# Reading the interface of a minibinder against Drosophila CG2811

The target is the putative gamma-glutamylcyclotransferase CG2811 of Drosophila melanogaster, or possibly one domain of it: MAEKLRMAARVFVYGTLKRGEPNHHWLTKKENGQARFLGRGKTETKFPLVVGTRYNIPFLLARPGEGNHIEGEVYEVDETMLSKLDILEDYPDYYDREQQTILMEQNETIQCWLYLIRNFPDKMLAKELLISYHNTPERPYNEKSVRTVSARDDLSY

The starting design is a 93-residue minibinder: NDDEDDEIESEALEILEEALGGKGQEAEDPLLRTYIATAYNYQQQYLHAKEALKEAEENGEDEEIIAFLEEELEISAEMKDLYIQMAVDAANQ

The predicted pose of the binder on its target:
Amino acid sequence: MAEKLRMAARVFVYGTLKRGEPNHHWLTKKENGQARFLGRGKTETKFPLVVGTRYNIPFLLARPGEGNHIEGEVYEVDETMLSKLDILEDYPDYYDREQQTILMEQNETIQCWLYLIRNFPDKMLAKELLISYHNTPERPYNEKSVRTVSARDDLSY
Amino acid sequence: NDDEDDEIESEALEILEEALGGKGQEAEDPLLRTYIATAYNYQQQYLHAKEALKEAEENGEDEEIIAFLEEELEISAEMKDLYIQMAVDAANQ
Repeated sequence: MAEKLRMAARVFVYGTLKRGEPNHHWLTKKENGQARFLGRGKTETKFPLVVGTRYNIPFLLARPGEGNHIEGEVYEVDETMLSKLDILEDYPDYYDREQQTILMEQNETIQCWLYLIRNFPDKMLAKELLISYHNTPERPYNEKSVRTVSARDDLSY
Repeated sequence: NDDEDDEIESEALEILEEALGGKGQEAEDPLLRTYIATAYNYQQQYLHAKEALKEAEENGEDEEIIAFLEEELEISAEMKDLYIQMAVDAANQ
């Protein structure tokens, strides 16, 4: 009864929070709360997923029906973890989040939060539209601690 | 707990500093700084997975949980080694 309410939400991650990606440690750090891997899946709705700014950040753009079904991972998280993810994504001022249907590899569908940006320059849609994001040393993700300009101010890059 | 996380962060930094011979602290090259930060994050993932796997085995967790954590250990170690090498290469330019 009350025990189920401690796991507050399901979250679909498609970028730097995935296993093997440079921000996954946010999900594994005990101080940030609980996150339990539920499986791999893809968005039922198509979205543009692009790598943007000089910092090589993956962005999911709020243009449903354009782009691809986006591959990612689903985690069940407690309230502490959801709050930490909201801080990481600067929700609601930079990223927003919404419920979206995720098709799991075992053909079940579930509702998950995902983070996306709604306000972005149209030229971002001219970038390569990805199905799956992976960090590479040739186009490395630059975390906030090494940046000199806010990524929000660099979207036209 | 909090003490355990602090020790993991300290161990991750020490391992990285030894691999770089101390050069990471004075890095001016943005690419070098990015590779160092990325390697540090993967080392934390590795140490988090190592502790979680030890606890999962002690608690008799499901084989699927154990396999997931073993895979996290393998991936994080490979990625940490990759980004340490990239940092070393960048530092030697």

Much of the site consists of target loops. The binder's acidic first helix lies beside target Lys29, Lys30 and Glu31. Its second helix spans two target stretches, Gly20 to Lys30 and Pro137 to Val146, while its third reaches target Arg19, Phe37, Asn135 and Pro137.

All structures and binding effects here are model predictions, and experiments might show something different. Each variant is made from the running best, initially the starting design, and compared with it. Changes are always to the binder, and the contact partners named are always the target's.

## The loops around target Pro22 and Pro137

Variant 1 changes tyrosine 42 to glutamate and tyrosine 83 to aspartate. Tyr42 lies across Gly20, Glu21 and Pro22 and hydrogen-bonds to the Gly20 backbone, while Tyr83 rests on Pro137 and bonds to Asn135. The result is a large predicted loss, and the starting design stays. The binder can no longer be placed reliably. Small acids probably make poor covers for these proline surfaces, though neither change is tested alone.

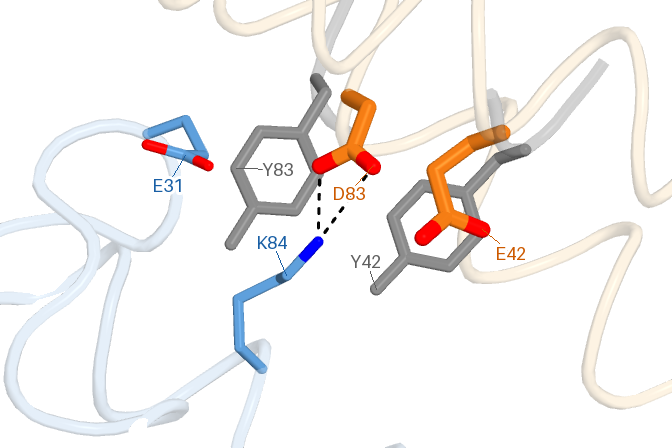
Tyrosine 83 to aspartate and tyrosine 42 to glutamate, with the old binder laid onto the new pose, old side chains in gray, new ones in orange, and target Glu31 and Lys84 in blue. Each close-up shows one of several predicted models, with close polar atoms joined by dashes; a bond that most other predictions lack is treated as absent in the text.

Variant 2 changes glutamine 45 to asparagine and tyrosine 83 to tryptophan. Gln45 bonds to the Glu21 backbone and touches His24 and His25; Tyr83 meets Asn135 and Pro137. The modelled interface improves slightly, and this becomes the running best. Asn45 keeps the Glu21 bond and adds hydrogen bonds to the backbone and side chain of His25. Trp83 trades its predecessor's hydrogen bond for broader packing over Asn135, Thr136, Pro137 and Pro140. Either could account for the gain.

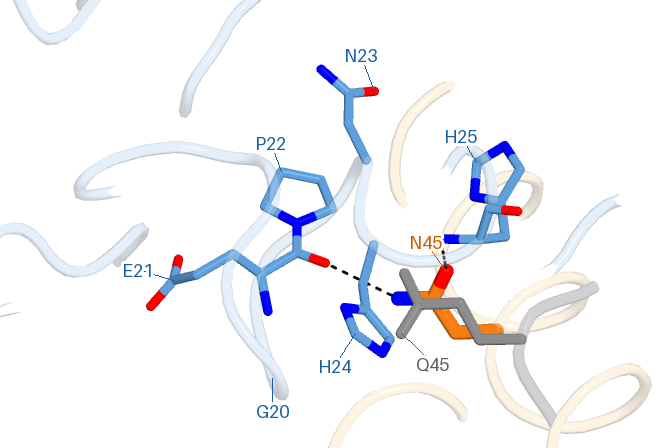
Glutamine 45 to asparagine, beside target Gly20 through His25.

Variant 3 changes glutamate 55 to leucine, glutamate 72 to aspartate and tryptophan 83 to tyrosine. Glu55 forms a salt bridge with Lys30, Glu72 touches Arg19 and bonds to His24, and Trp83 covers the Pro137 loop. Predicted binding is about the same, so the running best stands. Leu55 only grazes Lys30, Asp72 keeps both partners, and Tyr83 bonds to Asn135 and the Thr136 backbone. The lost salt bridge seems dispensable, unless the other changes compensate.

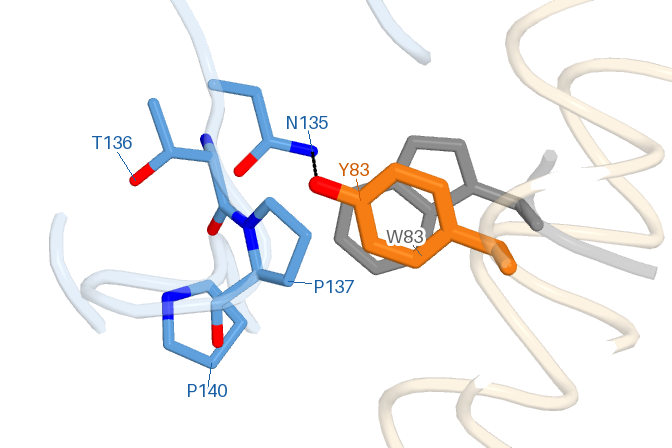
Tryptophan 83 to tyrosine, with target Asn135, Thr136, Pro137 and Pro140.

Variant 4 changes only asparagine 45 to glutamine, replacing the residue that bonds to Glu21 and His25. A slight predicted loss follows, and Asn45 stays. Gln45 retains just the Glu21 backbone bond. Both side chains end in an amide, so the difference is probably reach: with one methylene fewer, asparagine places that amide where it can also engage His25.

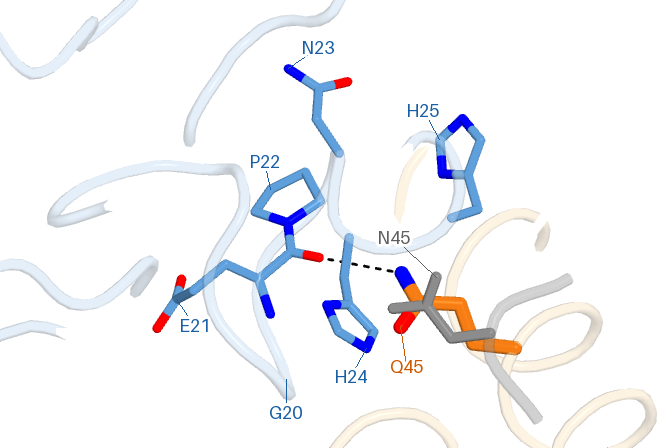
Asparagine 45 to glutamine, beside target Gly20 through His25.

## Target Arg19, the lysine loop and the central histidine

Variant 5 changes glutamate 71 to tryptophan. Glu71 forms a salt bridge with Arg19. The change is predicted to diminish binding and is dropped. Trp71 does lie against Arg19, but an aromatic face apparently offers this arginine less than an opposite charge does.

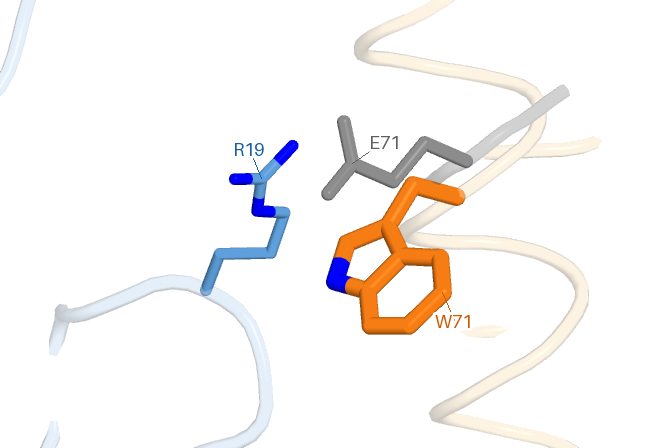
Glutamate 71 to tryptophan, next to target Arg19.

Variant 6 changes aspartate 2 to asparagine, glutamate 9 to glutamine and threonine 34 to serine. Both acids sit near the like-charged Glu31, Glu9 also pairs with Lys29, and Thr34 touches and bonds to Asn142. The modelled interface deteriorates, so none is kept. Asn2 and Gln9 hardly reach the target, and Ser34 keeps the hydrogen bond without the packing. Any relief from repulsion may be outweighed by losing Glu9's salt bridge and threonine's methyl group.

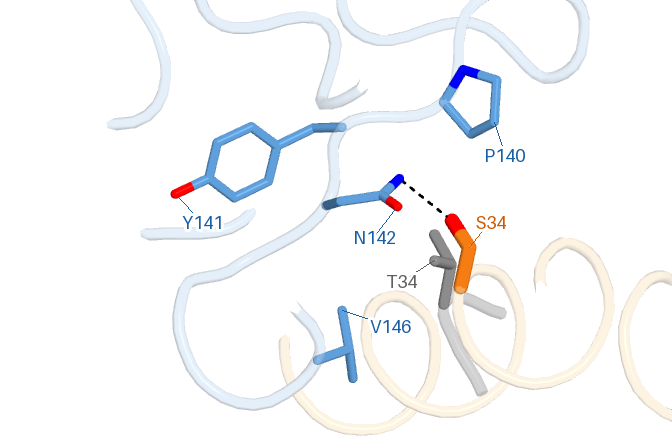
Threonine 34 to serine, with target Pro140, Tyr141, Asn142 and Val146.

Variant 7 changes glutamine 44 to glutamate, glutamate 55 to tyrosine and tryptophan 83 to tyrosine. Gln44 leans on His25, Glu55 pairs with Lys30, and Trp83 covers the Pro137 loop. The combination is expected to reduce affinity and is set aside. Glu44 still touches His25, Tyr55 rests against Lys30, and Tyr83 bonds as in variant 3. Because that variant tolerates Tyr83, the new charge at 44 or the ring at 55 is the likelier cause.

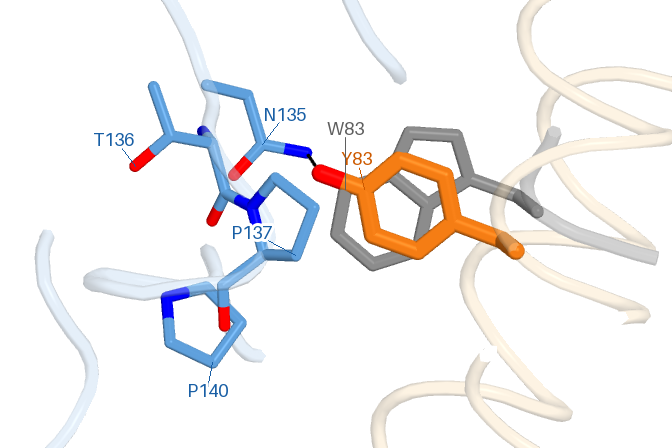
Tryptophan 83 to tyrosine, against target Asn135, Thr136, Pro137 and Pro140.

Variant 8 changes aspartate 5 to glutamate. Asp5 nestles against Lys29 and Lys30 and bonds to the backbone of Lys30 and Glu31, despite the latter's negative charge. This brings a predicted loss, and Asp5 stays. Glu5 keeps those contacts and also presses against Glu31. Closer contact between acids may be costly, although the contacts differ too little to settle the cause.

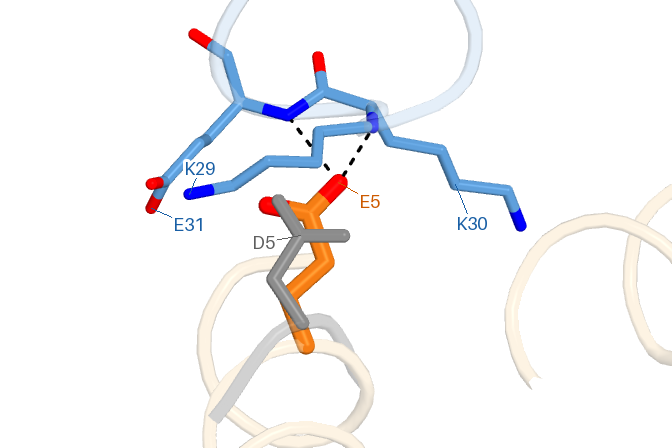
Aspartate 5 to glutamate, with target Lys29, Lys30 and Glu31.

## The proline loops and the flanks of the site

Variant 9 changes alanine 67 to glutamate and tryptophan 83 to tyrosine. Ala67 has no lasting contact with the target, whereas Trp83 spreads over the Pro137 loop. Predicted binding holds level, and neither change is adopted. Glu67 also finds no partner, and Tyr83 bonds to Asn135 while touching Pro137. Either aromatic ring seems to serve, with tyrosine's hydrogen bond perhaps offsetting its smaller surface.

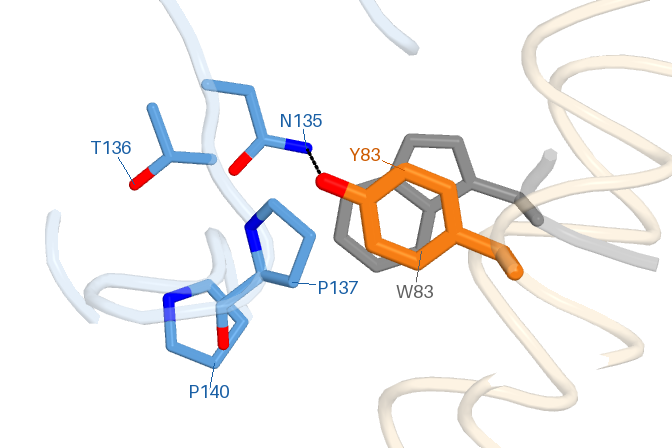
Tryptophan 83 to tyrosine, near target Asn135, Thr136, Pro137 and Pro140.

Variant 10 changes aspartate 5 to glutamine and tyrosine 42 to histidine. Asp5 holds the backbone of Lys30 and Glu31, and Tyr42 covers Gly20 to Pro22, bonding to Gly20 and Asn135. Expected affinity hardly moves, and the running best remains. Gln5 touches Lys29 and Glu31, and His42 touches Glu21 and Pro22, but neither keeps the hydrogen bonds. Those bonds may be dispensable, or a bond regained between binder His48 and target Thr28 may compensate.

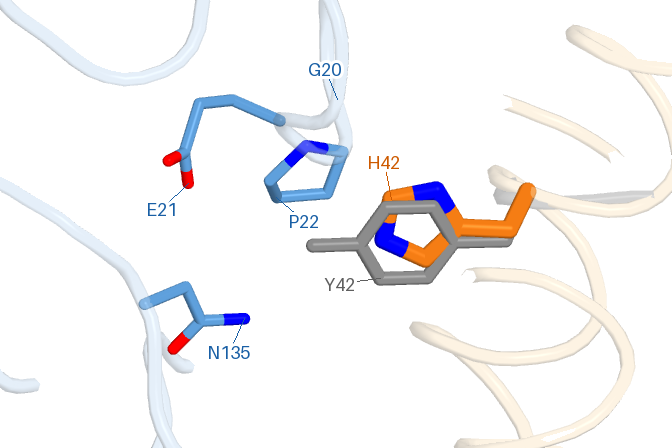
Tyrosine 42 to histidine, with target Gly20, Glu21, Pro22 and Asn135.

Variant 11 changes aspartate 5 to arginine and alanine 37 to arginine. Asp5 sits on the Lys29 to Glu31 stretch, and Ala37 lies against Glu143. The pair is predicted to diminish binding and is discarded. Arg37 gains a salt bridge to Glu143 and touches Val146, but Arg5 loses steady contact, perhaps repelled by the target's lysines. A new salt bridge need not mean a better design overall, and the effect of Arg37 alone is unknown.

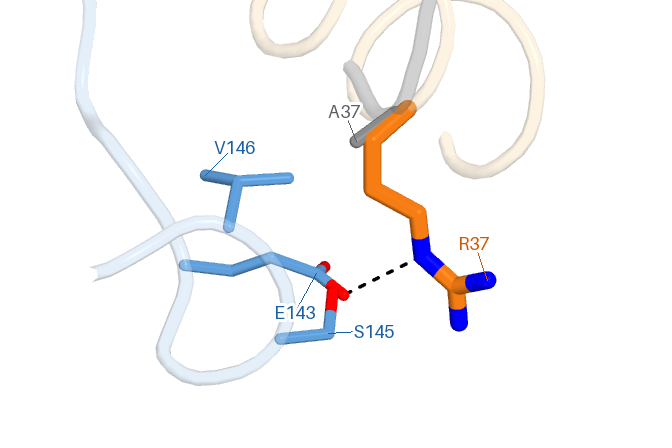
Alanine 37 to arginine, with target Glu143, Ser145 and Val146.

## Along target Glu21 to Glu31

Variant 12 changes aspartate 5 to tyrosine, where Asp5 tucks against Lys29 and Lys30. The modelled interface deteriorates, and the aspartate is retained. Tyr5 makes no persistent contact, and neighbouring binder Glu4 loses its salt bridge to Lys30. The ring probably cannot fit where the small acid does.

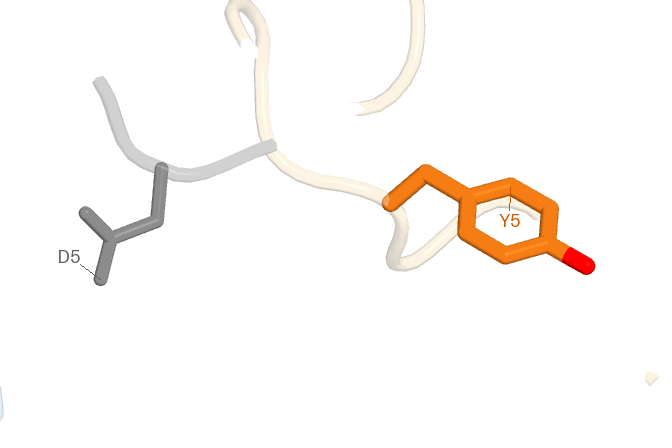
Aspartate 5 to tyrosine, with the old binder laid onto the new pose and no target residue near enough to draw.

Variant 13 changes histidine 48 to phenylalanine. His48 rests on Thr28 and Lys29. This single change is predicted to boost binding and gives the new running best. Phe48 lies against Lys29, while binder Glu72 and Ile75 gain packing with His24 and Arg19, respectively. A nonpolar ring may suit the hydrocarbon stem of lysine better than a polar imidazole does.

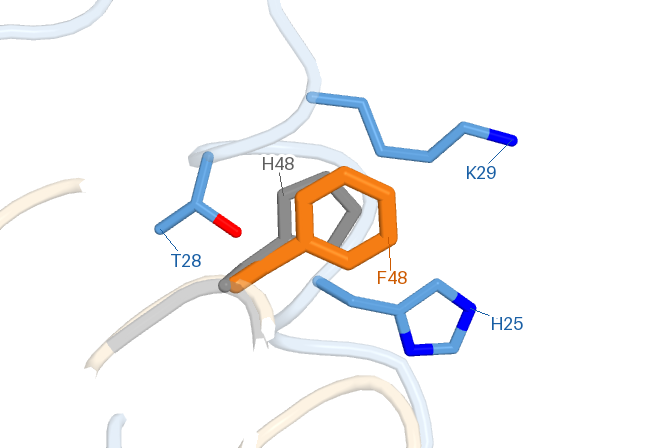
Histidine 48 to phenylalanine, with target His25, Thr28 and Lys29.

Variant 14 changes tyrosine 42 to valine and asparagine 45 to threonine. Tyr42 covers Gly20 to Pro22, and Asn45 bonds to Glu21 and His25. There is no clear predicted gain or loss, so the running best is unchanged. Val42 scarcely reaches Glu21, and Thr45 keeps only the His25 backbone bond. New contacts from binder Thr34 and Tyr35 to Pro140 and Pro137 may make up the difference. This suggests that removing the Tyr42 ring does not by itself explain variant 1.

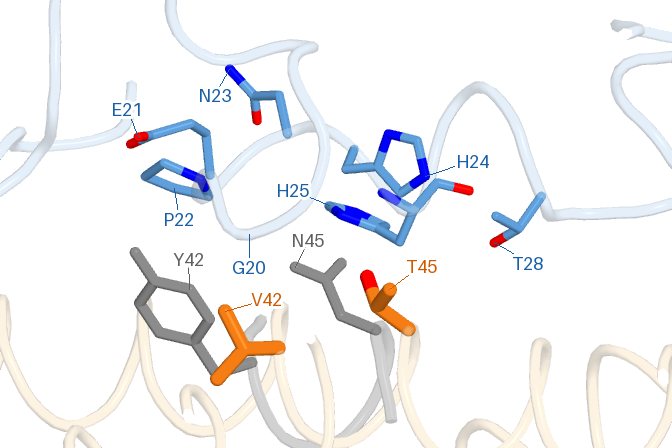
Asparagine 45 to threonine and tyrosine 42 to valine, with target Gly20 through His25 and Thr28.

Variant 15 changes aspartate 5 to glutamate, now with binder Phe48 present. Asp5 still touches the lysines and bonds to the Lys30 and Glu31 backbone. The change is expected to reduce affinity and is not kept. Glu5 again preserves these contacts while adding one with Glu31, consistent with a cost for crowding like charges.

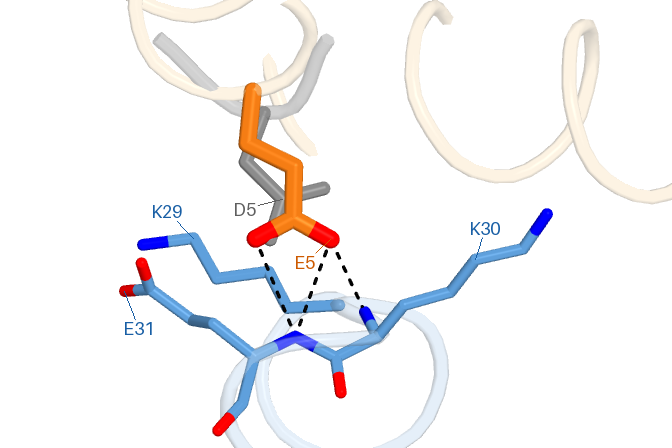
Aspartate 5 to glutamate, beside target Lys29, Lys30 and Glu31.

Variant 16 changes aspartate 5 to tryptophan, at the same contact with Lys29 to Glu31. The outcome is a predicted loss, leaving Asp5 in place. Like tyrosine, Trp5 finds no stable partner, and the salt bridge from binder Glu4 to Lys30 disappears. Bulk here seems to loosen this end of the first helix.

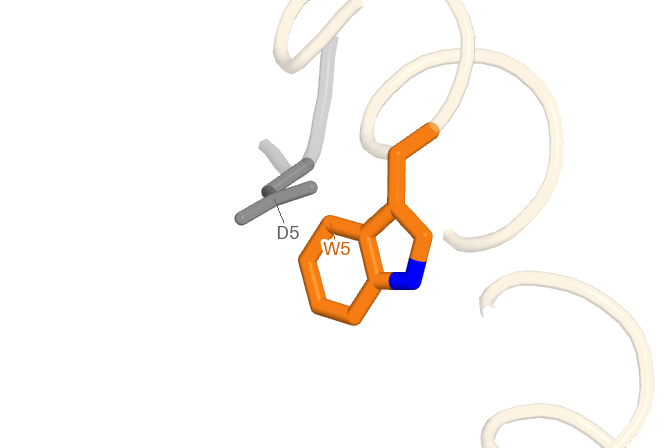
Aspartate 5 to tryptophan, with the old binder laid onto the new pose and no target residue within drawing range.

## The target histidines and the strand carrying Phe37

Variant 17 changes glutamine 44 to leucine, phenylalanine 68 to asparagine and glutamate 72 to aspartate. Gln44 touches His25, and Phe68 meets target Arg19, Phe37 and Tyr75. Glu72 lies against Arg19 and His24 and bonds to the Gly20 backbone. Together the changes are expected to enhance affinity, and all three enter the running best.

Leu44 rests on His25, Asn68 keeps only Phe37, and Asp72 retains its packing while bonding to His24. Binder Glu71 also gains a salt bridge to Arg40. That bridge, or a more hydrophobic cover for His25, could explain the gain, but no single change can be credited.

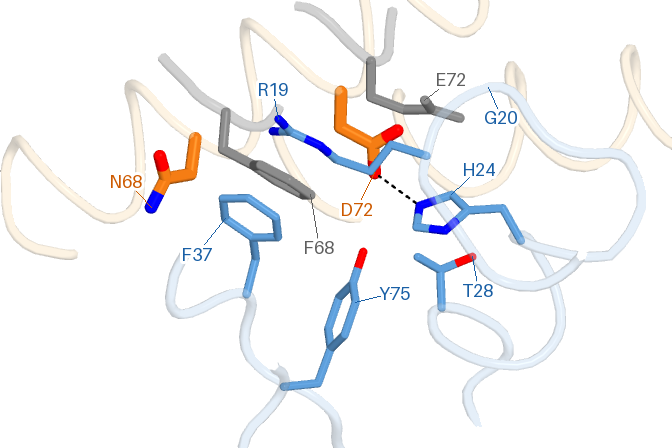
Glutamate 72 to aspartate and phenylalanine 68 to asparagine, with target Arg19, Gly20, His24, Thr28, Phe37 and Tyr75.

Variant 18 changes glutamine 25 to alanine and isoleucine 65 to threonine. Binder Gln25 sits in a loop without a steady partner, and Ile65 just brushes Arg36. Predicted binding is essentially unchanged, and neither is carried forward. Ala25 remains unengaged, while Thr65 bonds to Arg36 and binder Asp62 forms a salt bridge with it. Polar contacts at the rim may only repay the cost of displacing water.

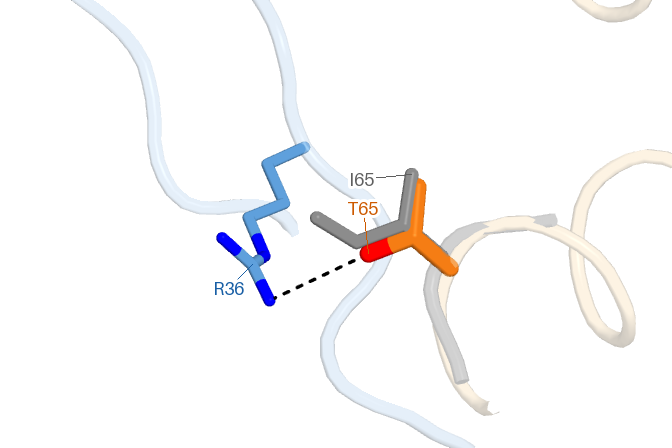
Isoleucine 65 to threonine, next to target Arg36.

## The whole interface

The overall best is variant 17: NDDEDDEIESEALEILEEALGGKGQEAEDPLLRTYIATAYNYQLNYLFAKEALKEAEENGEDEEIIANLEEDLEISAEMKDLWIQMAVDAANQ

It differs from the start by Leu44, Asn45, Phe48, Asn68, Asp72 and Trp83. Together these give a large predicted gain and a confidently modelled interface.

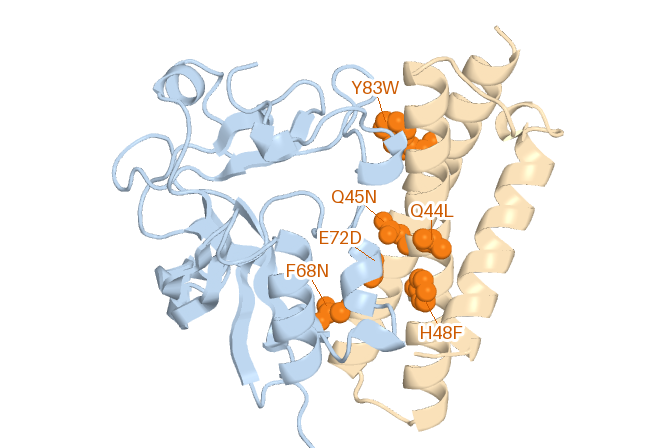
The whole final complex, with the target in pale blue, the binder in pale orange, and side chains that differ from the start as orange spheres.

On the binder's second helix, the predictions favor a short amide at 45, bonding to target Glu21 and His25, and a nonpolar ring at 48, against target Thr28 and Lys29. On the third helix they favor an acid at 71, facing target Arg19 and Arg40, and tryptophan or tyrosine at 83, over target Pro137. On the first, aspartate suits position 5 beside the target's lysines. Binder Leu44, Asn68 and Asp72 are supported only as a group, as is keeping Asp2, Glu9 and Thr34. In the combinations tried, position 42 tolerates histidine or valine, and position 5 tolerates glutamine.

The predictions disfavor glutamate or a large aromatic at binder position 5, arginines at 5 and 37 together, tryptophan in place of the acid at 71, and Glu44 combined with Tyr55 and Tyr83. Most strongly, they disfavor acids at both 42 and 83, where the binder covers the target's prolines.